Substitutions in a minibinder against 2-hydroxychromene-2-carboxylate isomerase

The binder covers a mostly helical surface of bacterial 2-hydroxychromene-2-carboxylate isomerase. One target helix presents a run of small, largely nonpolar side chains, and the neighbouring helices and loops add polar and charged ones. The binder is a 69-residue miniprotein that meets this surface with its first and third helices.

Target sequence: MVKLEYFYSAHSAYAYLGSSCFMAIAAAANCKIIHKPMDLRRVVAATGPGPTNGMTPGRRAYFSGREIARWAEMRDAPVMDGIPNHHDNDIALSNCMLIAGILQGFNVDQLAHHLLQAHWRDDADLADAATLDRLGKEAGYVSEPLLRAATTQDVRAVYEQNTEEAIERSVFGSPTYFVDGDMFYGQDHLEMVERAIVQPFNGKWP

Starting binder: MKEELKNNFSALLNFVADQLRKYPKARERFKSQVESYMEQAAATDDEAELEAAFEGLKEIYREIKELLR

This is the structural model for those sequences.
Amino acid sequence: MVKLEYFYSAHSAYAYLGSSCFMAIAAAANCKIIHKPMDLRRVVAATGPGPTNGMTPGRRAYFSGREIARWAEMRDAPVMDGIPNHHDNDIALSNCMLIAGILQGFNVDQLAHHLLQAHWRDDADLADAATLDRLGKEAGYVSEPLLRAATTQDVRAVYEQNTEEAIERSVFGSPTYFVDGDMFYGQDHLEMVERAIVQPFNGKWP
Amino acid sequence: MKEELKNNFSALLNFVADQLRKYPKARERFKSQVESYMEQAAATDDEAELEAAFEGLKEIYREIKELLR
């Protein structure tokens, strides 16, 4: 079975925009998604600027405004106007909530999608534990144990490990998909991801 | 296994439903079949019956991709 790895952060615009399409691709192929929530700021800092980081006002308006709007329309992924008000808050608790779910043996596809959507559609503050508790319950999880586990050293160690792995494997940003080790950066490559699951591209990454 | 199957069915159904909402020609062709699989999956606690509905939905997913190509 194809190894399908997913490096992302729970507040990523483009992870949200691709989330439903990606999960449909994985479901149709009977592939389990190996979620690797990561510290996006550290990854971007280590591997160089992505499309949105370090931008001039014009590039920011294009990549963080116009492109988000067009992809939201293309993907039928509702977004709020503008950037969520809490977008710059510390995302560690949310990413660690996902890792806690993974370590407890849960499938976190729905939790990941719900967090991404709540942030970009509903302006949810993903740094707020009460908000995360509500969102986890809405997604069908018993969220208090996950949030408690999310603050443990075991979960934080996995978060650090995912972040270091992303840097070591040259992940540029979120979302990044690996199909049997071949890397696809950005939700706009999901058609290639879908192909790669059934017919690998020639050559190897790196 | 049954939990993963339910997750996969739900993810695929949500995507297929979005395609039918967005594209009238896909809706016209597949709406009744999708509704039938949704009702079949909702009516059963049997993993084999859920798997059969899921296999049908995967075929519709593939056909939608070809139709909208």
């Amino acid at each position: 079975m194809v190894k399908l790895e997913y490096f992302y952060s729970a507040h990523s615009a483009y992870a949200y925009l691709g989330s439903s399409c990606f999960m449909a691709i994985a479901a149709a192929a009977n592939c389990k998604i190996i979620h690797k929530p990561m510290d996006l700021r550290r990854v971007v800092a280590a591997t160089g600027p992505g499309p949105t980081n370090g931008m001039t006002p014009g590039r920011r308006a294009y990549f963080s405004g116009r492109e988000i709007a067009r992809w939201a329309e293309m993907r039928d992924a509702p977004v709020m106007d503008g950037i969520p008000n809490h977008h710059d808050n510390d995302i560690a608790l949310s990413n660690c909530m996902l890792i806690a779910g993974i370590l407890q043996g849960f499938n976190v596809d729905q939790l990941a999608h719900h967090l991404l959507q709540a942030h970009w559609r509903d302006d949810a503050d993903l740094a707020d534990a009460a908000t995360l508790d509500r969102l986890g319950k809405e997604a069908g999880y018993v969220s208090e144990p996950l949030l408690r586990a999310a603050t443990t050293q075991d979960v934080r160690a996995v978060y650090e490990q995912n972040t270091e792995e992303a840097i070591e494997r040259s992940v540029f940003g979120s979302p990044t998909y690996f199909v049997d080790g071949d890397m696809f950066y950005g939700q706009d490559h999901l058609e290639m991801v879908e192909r790669a699951i059934v017919q690998p591209f020639n050559g190897k990454w790196p | 296994m049954k939990e993963e199957l339910k997750n996969n069915f739900s993810a695929l159904l949500n995507f297929v439903a979005d395609q039918l909402r967005k594209y009238p020609k896909a809706r016209e062709r597949f709406k009744s079949q999708v509704e039938s699989y949704m009702e079949q999956a909702a009516a059963t606690d049997d993993e084999a019956e859920l798997e059969a509905a899921f296999e049908g939905l995967k075929e519709i997913y593939r056909e939608i991709k070809e139709l909208l190509r």

All structures and binding outcomes here come from a predictive model, and none has been measured. Each round alters the parent sequence, meaning the best design up to that point, and substitutions are always in the binder.

1. E4D shortens a glutamate early in helix 1 that hydrogen bonds to target N107. Predicted affinity increases, and E4D enters the parent sequence. The aspartate keeps the negative charge but only grazes N107 in this model, so the contacts do not explain the gain.

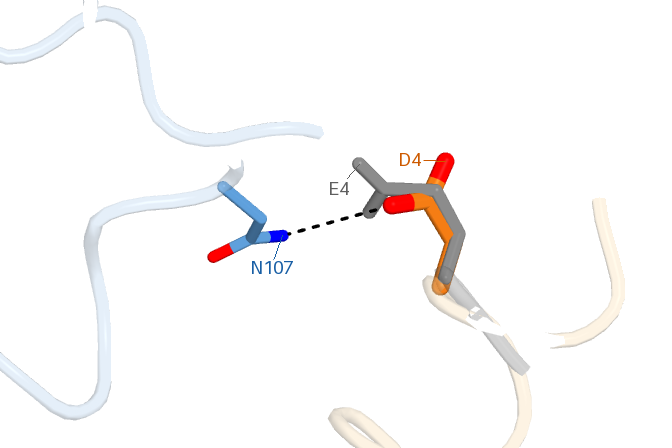
E4D beside target N107, with the old side chain in gray, the new one in orange and target residues in blue. Only one of the repeated predictions is pictured each time, with dashes for its possible hydrogen bonds; a bond that most other predictions lack is treated as absent in the text.

2. F15L+Y61N replaces two aromatic residues: F15 in helix 1 rests on target C21 and A24, while Y61 in helix 3 lies against target A28 and hydrogen bonds to E194. The variant is a far poorer predicted binder and is dropped. It cannot be placed reliably on the target. Losing both rings probably removes important packing, but this round cannot apportion the damage.

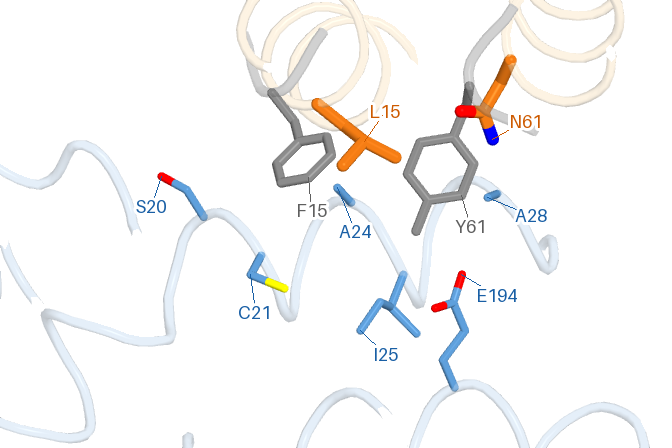
F15L+Y61N with target S20, C21, A24, I25, A28 and E194.

3. D18S changes a helix 1 aspartate that sits close to another negative residue, target D76. The predicted effect is strongly positive, and the substitution is kept. S18 fits against D76 and hydrogen bonds to it. The likely explanation is that repulsion between carboxylates gives way to a favorable pairing of hydroxyl and carboxylate.

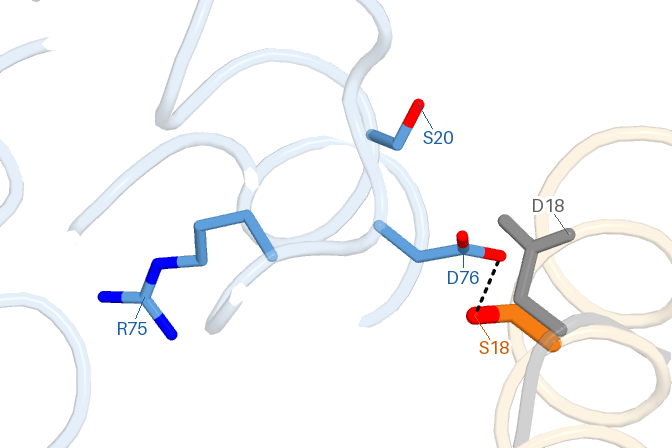
D18S with target S20, R75 and D76.

4. S18K puts a long, positive side chain in place of the serine bonded to target D76. Predicted affinity is essentially unchanged, so S18 stays. The lysine lies along target S20 and D76 and hydrogen bonds to the D76 backbone, without forming a salt bridge. That two such different residues perform alike suggests that removing the negative charge accounts for much of the gain in round 3.

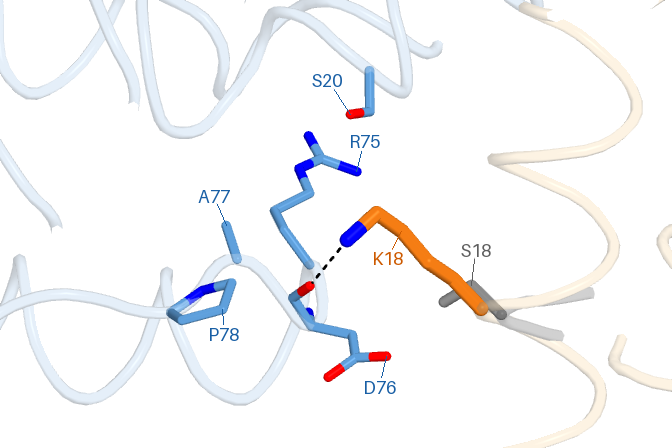
S18K with target S20, R75, D76, A77 and P78.

5. F54A+K65M alters helix 3, where F54 leans on target A27 and K65 forms a salt bridge with target E194. Predicted affinity decreases, and neither is kept. A54 has no stable contact and M65 hardly reaches E194. Binder L12 shifts from target A24 to A27 and A28, while Y61 picks up A24. The missing ring, the missing charge or both could be responsible.

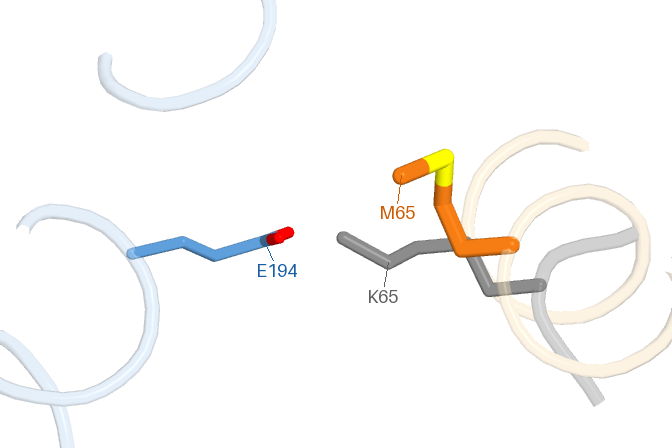
The K65M substitution with target E194.

6. S18H swaps the serine that contacts target D76 for an imidazole ring. This is a poorer predicted binder, and serine remains. H18 still touches D76, but its hydrogen bond goes to the backbone of target M74, and binder K22 loses its own bond to that backbone. The histidine appears to displace a neighbour's interaction while giving up the bond that serine makes.

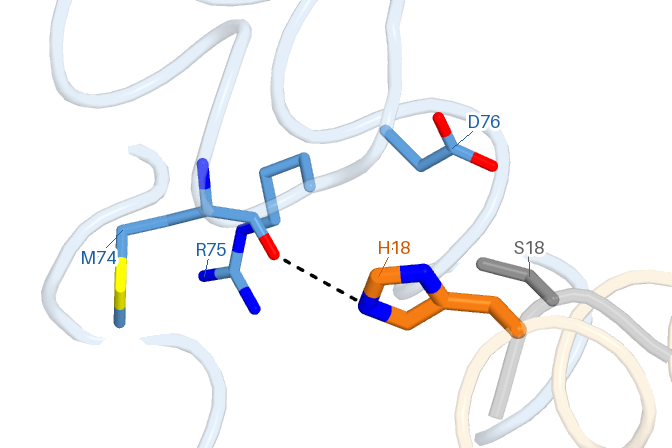
S18H with target M74, R75 and D76.

7. N7H enlarges a helix 1 asparagine that only brushes target N107, D109 and Q110. The predicted effect is negative, so the parent sequence stands. H7 nevertheless sits against D109 and hydrogen bonds to it. The contacts do not account for the loss, a reminder that an added hydrogen bond need not improve a design.

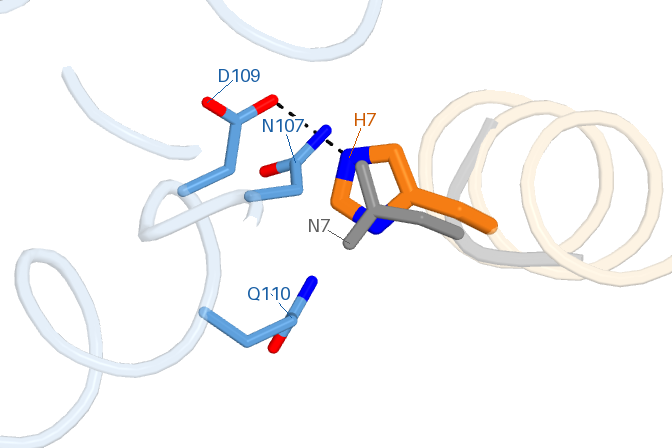
N7H with target N107, D109 and Q110.

8. D4P+F15K replaces D4, which hydrogen bonds to target N107 in the current parent's model, and F15, which covers target C21 and A24. Predicted affinity decreases sharply, and the pair is discarded. No dependable bound arrangement emerges. Lysine would bring a charge onto a nonpolar patch and proline could disturb the start of helix 1, though their effects are not separated here.

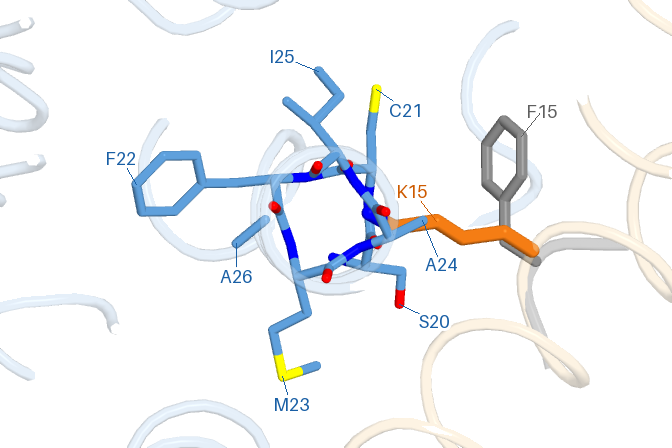
F15K, with the variant laid onto the earlier design's pose, beside target residues S20 through A26.

9. Y61F removes just the hydroxyl from the tyrosine that contacts target A28 and hydrogen bonds to E194. The result is a poorer predicted binder, and Y61 is retained. F61 still lies on A28 and also reaches A24, but it cannot bond to E194. Since the ring packing survives, the hydroxyl seems to make a contribution of its own.

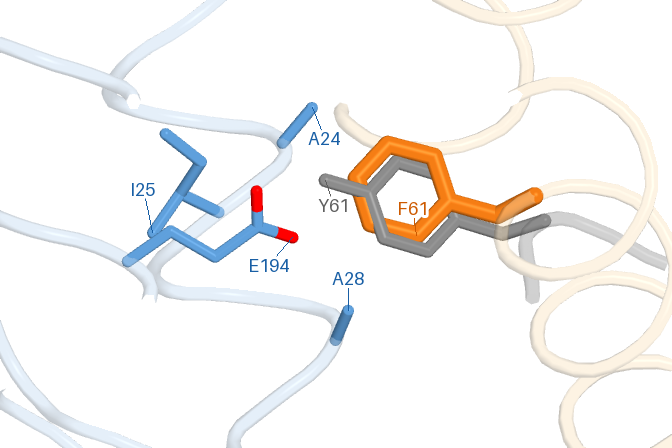
Y61F with target A24, I25, A28 and E194.

10. N7Y places a large aromatic residue where asparagine lightly touches target N107, D109 and Q110. The predicted effect is strongly negative, and N7 stays. Y7 presses against N107 and Q110, so closer contact again fails to help. Together with N7H, this suggests that rings suit this polar edge poorly, perhaps because they shield its groups from water.

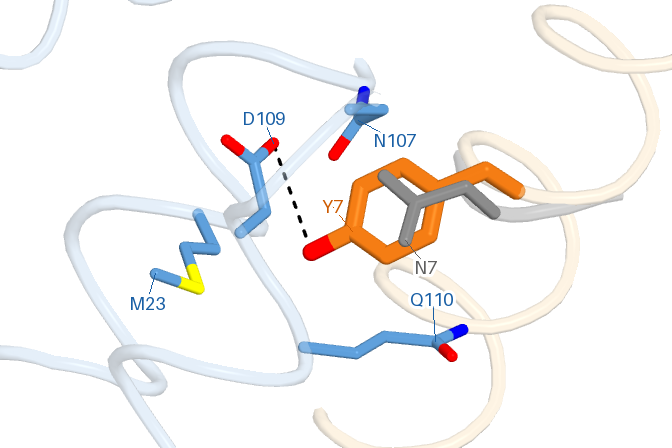
N7Y with target M23, N107, D109 and Q110.

11. F15I exchanges the ring over target C21 and A24 for a branched aliphatic side chain. Predicted affinity decreases greatly, and the substitution is rejected. The binder's placement becomes too uncertain to read contacts from. With position 15 changed alone, hydrophobicity looks insufficient: a broad, flat ring probably covers these small target residues in a way isoleucine cannot.

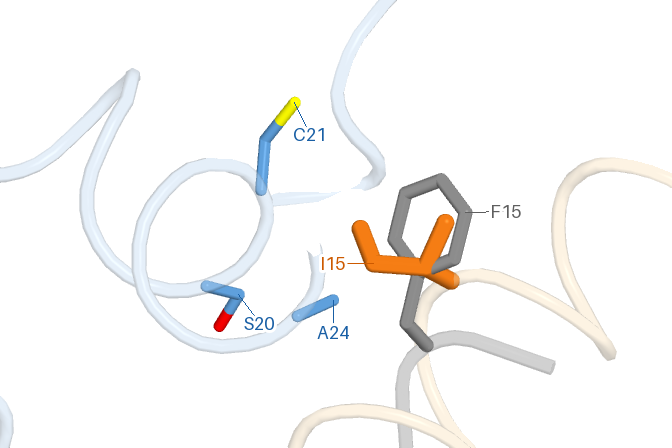
F15I with target S20, C21 and A24.

12. N7D+A11R adds two charges to helix 1, where N7 skims target N107, D109 and Q110 and A11 sits against target M23. The variant is a much poorer predicted binder and is set aside. D7 holds no lasting contact, while R11 forms a salt bridge with D109. Binder N8, L12 and F15 gain contacts, but S18 and R21 both lose their hold on target D76. The new salt bridge may shift the helix at the expense of more valuable interactions, although either substitution could contribute.

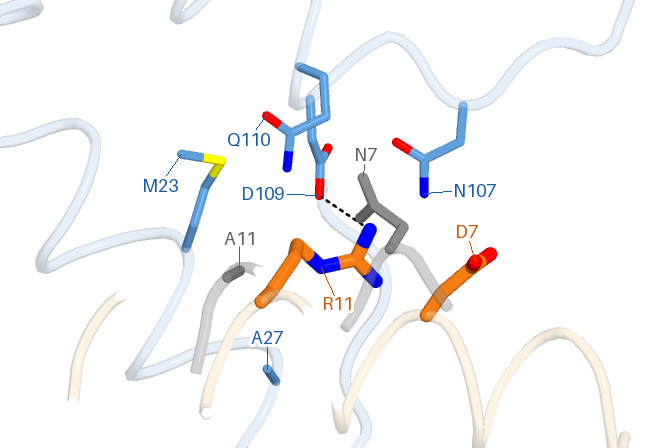
N7D+A11R with target M23, A27, N107, D109 and Q110.

13. F15W+K22M enlarges the ring on target C21 and A24 and replaces the helix 1 lysine that hydrogen bonds to the target M74 backbone. This is a better predicted binder, and both substitutions join the parent sequence. W15 covers the same residues as F15, and M22 rests against target D76. A wider ring may fill the patch more fully, or methionine may pack better than lysine, but neither can be credited alone.

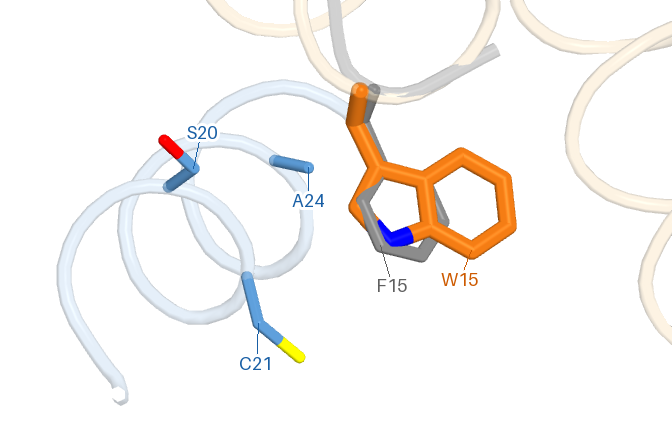
The F15W substitution with target S20, C21 and A24.

14. Y61G removes the side chain that spans target A28 and E194. Predicted affinity decreases steeply, so tyrosine stays. G61 makes no persistent contact, and helix 1 is affected too. Binder N8 gains a hydrogen bond to target N30, but L12 leaves A24, W15 leaves C21, and N7 loses a bond to D109 present in the current parent. Y61 probably helps seat both helices, and glycine may also weaken helix 3.

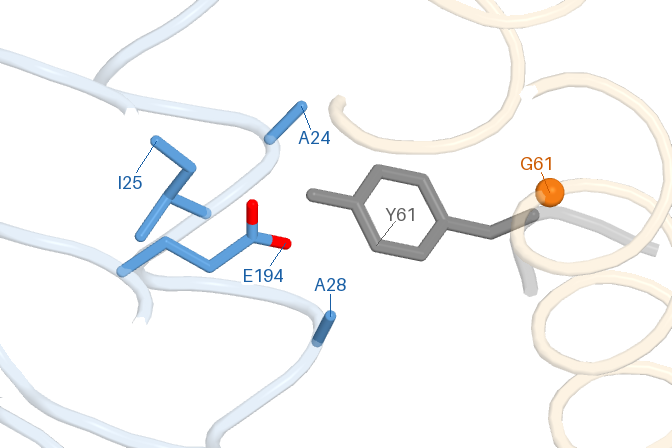
Y61G with target A24, I25, A28 and E194.

15. R21Q+K65S neutralizes the binder residues that form salt bridges with target D76 and E194, respectively. The predicted effect is negative, and both are left out. Q21 makes only glancing contact with D76, and S65 has no consistent partner. Charge pairing at these acidic sites appears useful, though the share of each bridge is unknown.

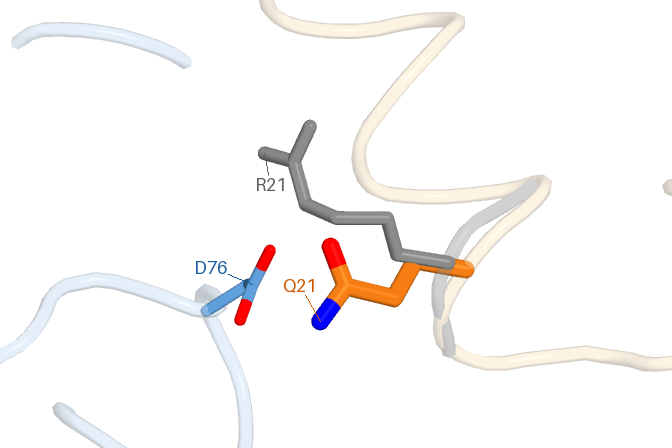
The R21Q substitution with target D76.

16. K58R keeps the positive charge at a helix 3 position that lies against target A28. The predicted effect is neutral, and the parent sequence keeps lysine. R58 preserves the packing and adds a hydrogen bond to the A28 backbone, while binder L12 also reaches A28. Either long, basic side chain seems to serve here.

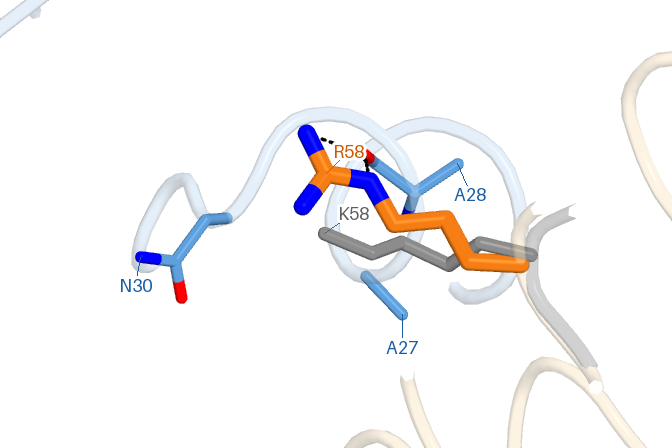
K58R with target A27, A28 and N30.

17. F54Y+K65I adds a hydroxyl to the ring on target A27 and replaces the lysine paired with target E194. The variant is a far poorer predicted binder and is not carried forward. Y54 trades packing for a hydrogen bond to the A27 backbone, I65 scarcely meets E194, and binder L12 gains contact with target A28. As in round 5, ring packing and a salt bridge disappear together, and either loss may matter.

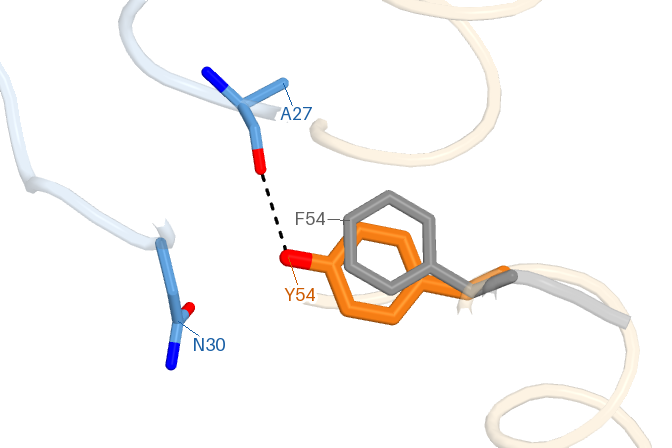
The F54Y substitution with target A27 and N30.

18. Y61W puts a larger ring in place of the tyrosine that touches target A28 and bonds to E194. Predicted affinity decreases, and Y61 remains. W61 is left with only a faint contact to E194. Binder N8 gains target N30 and W15 gains S20 and R75, while N7 loses D109 and L12 loses A24. The indole apparently cannot reproduce tyrosine's combination of fit and hydrogen bonding.

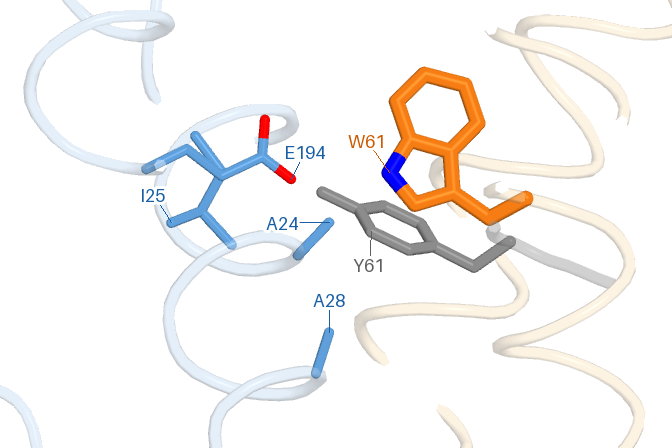
Y61W with target A24, I25, A28 and E194.

The best design is the one from round 13. It carries E4D+F15W+D18S+K22M and is a far better predicted binder than the starting sequence, with a confidently modelled interface.

Final binder: MKEDLKNNFSALLNWVASQLRMYPKARERFKSQVESYMEQAAATDDEAELEAAFEGLKEIYREIKELLR

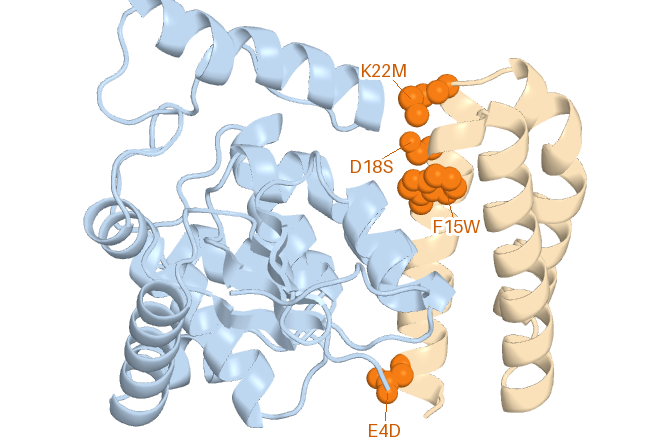
The final complex, with the target in pale blue, the binder in pale orange and the side chains that differ from the start as orange spheres.

For this target, the predictions favor aromatic cover over the nonpolar helix face. Binder position 15 needs a broad ring, F or W, on target C21 and A24. Position 61 does best with tyrosine, which both lies on target A28 and hydrogen bonds to E194. Binder N8, A11, L12, F54 and K58 complete the packing on target M23, A24, A27 and A28. Of these, only position 58 is varied alone, and it accepts K or R.

Around that core, the predictions favor partners for the target's acidic residues. Near target D76, serine or lysine at binder position 18 is much preferred to aspartate. Paired substitutions support keeping binder R21 opposite D76 and K65 opposite E194. Binder D4 is favored for reasons the contacts leave unclear, and M22 is supported only in company with W15.

The models argue against a negative charge beside target D76, histidine in place of binder S18, rings at position 7, a nonaromatic residue at 15 and any of the tested replacements for Y61. They also favor preserving the existing interactions with target D76 and E194 over gaining new contacts at their expense.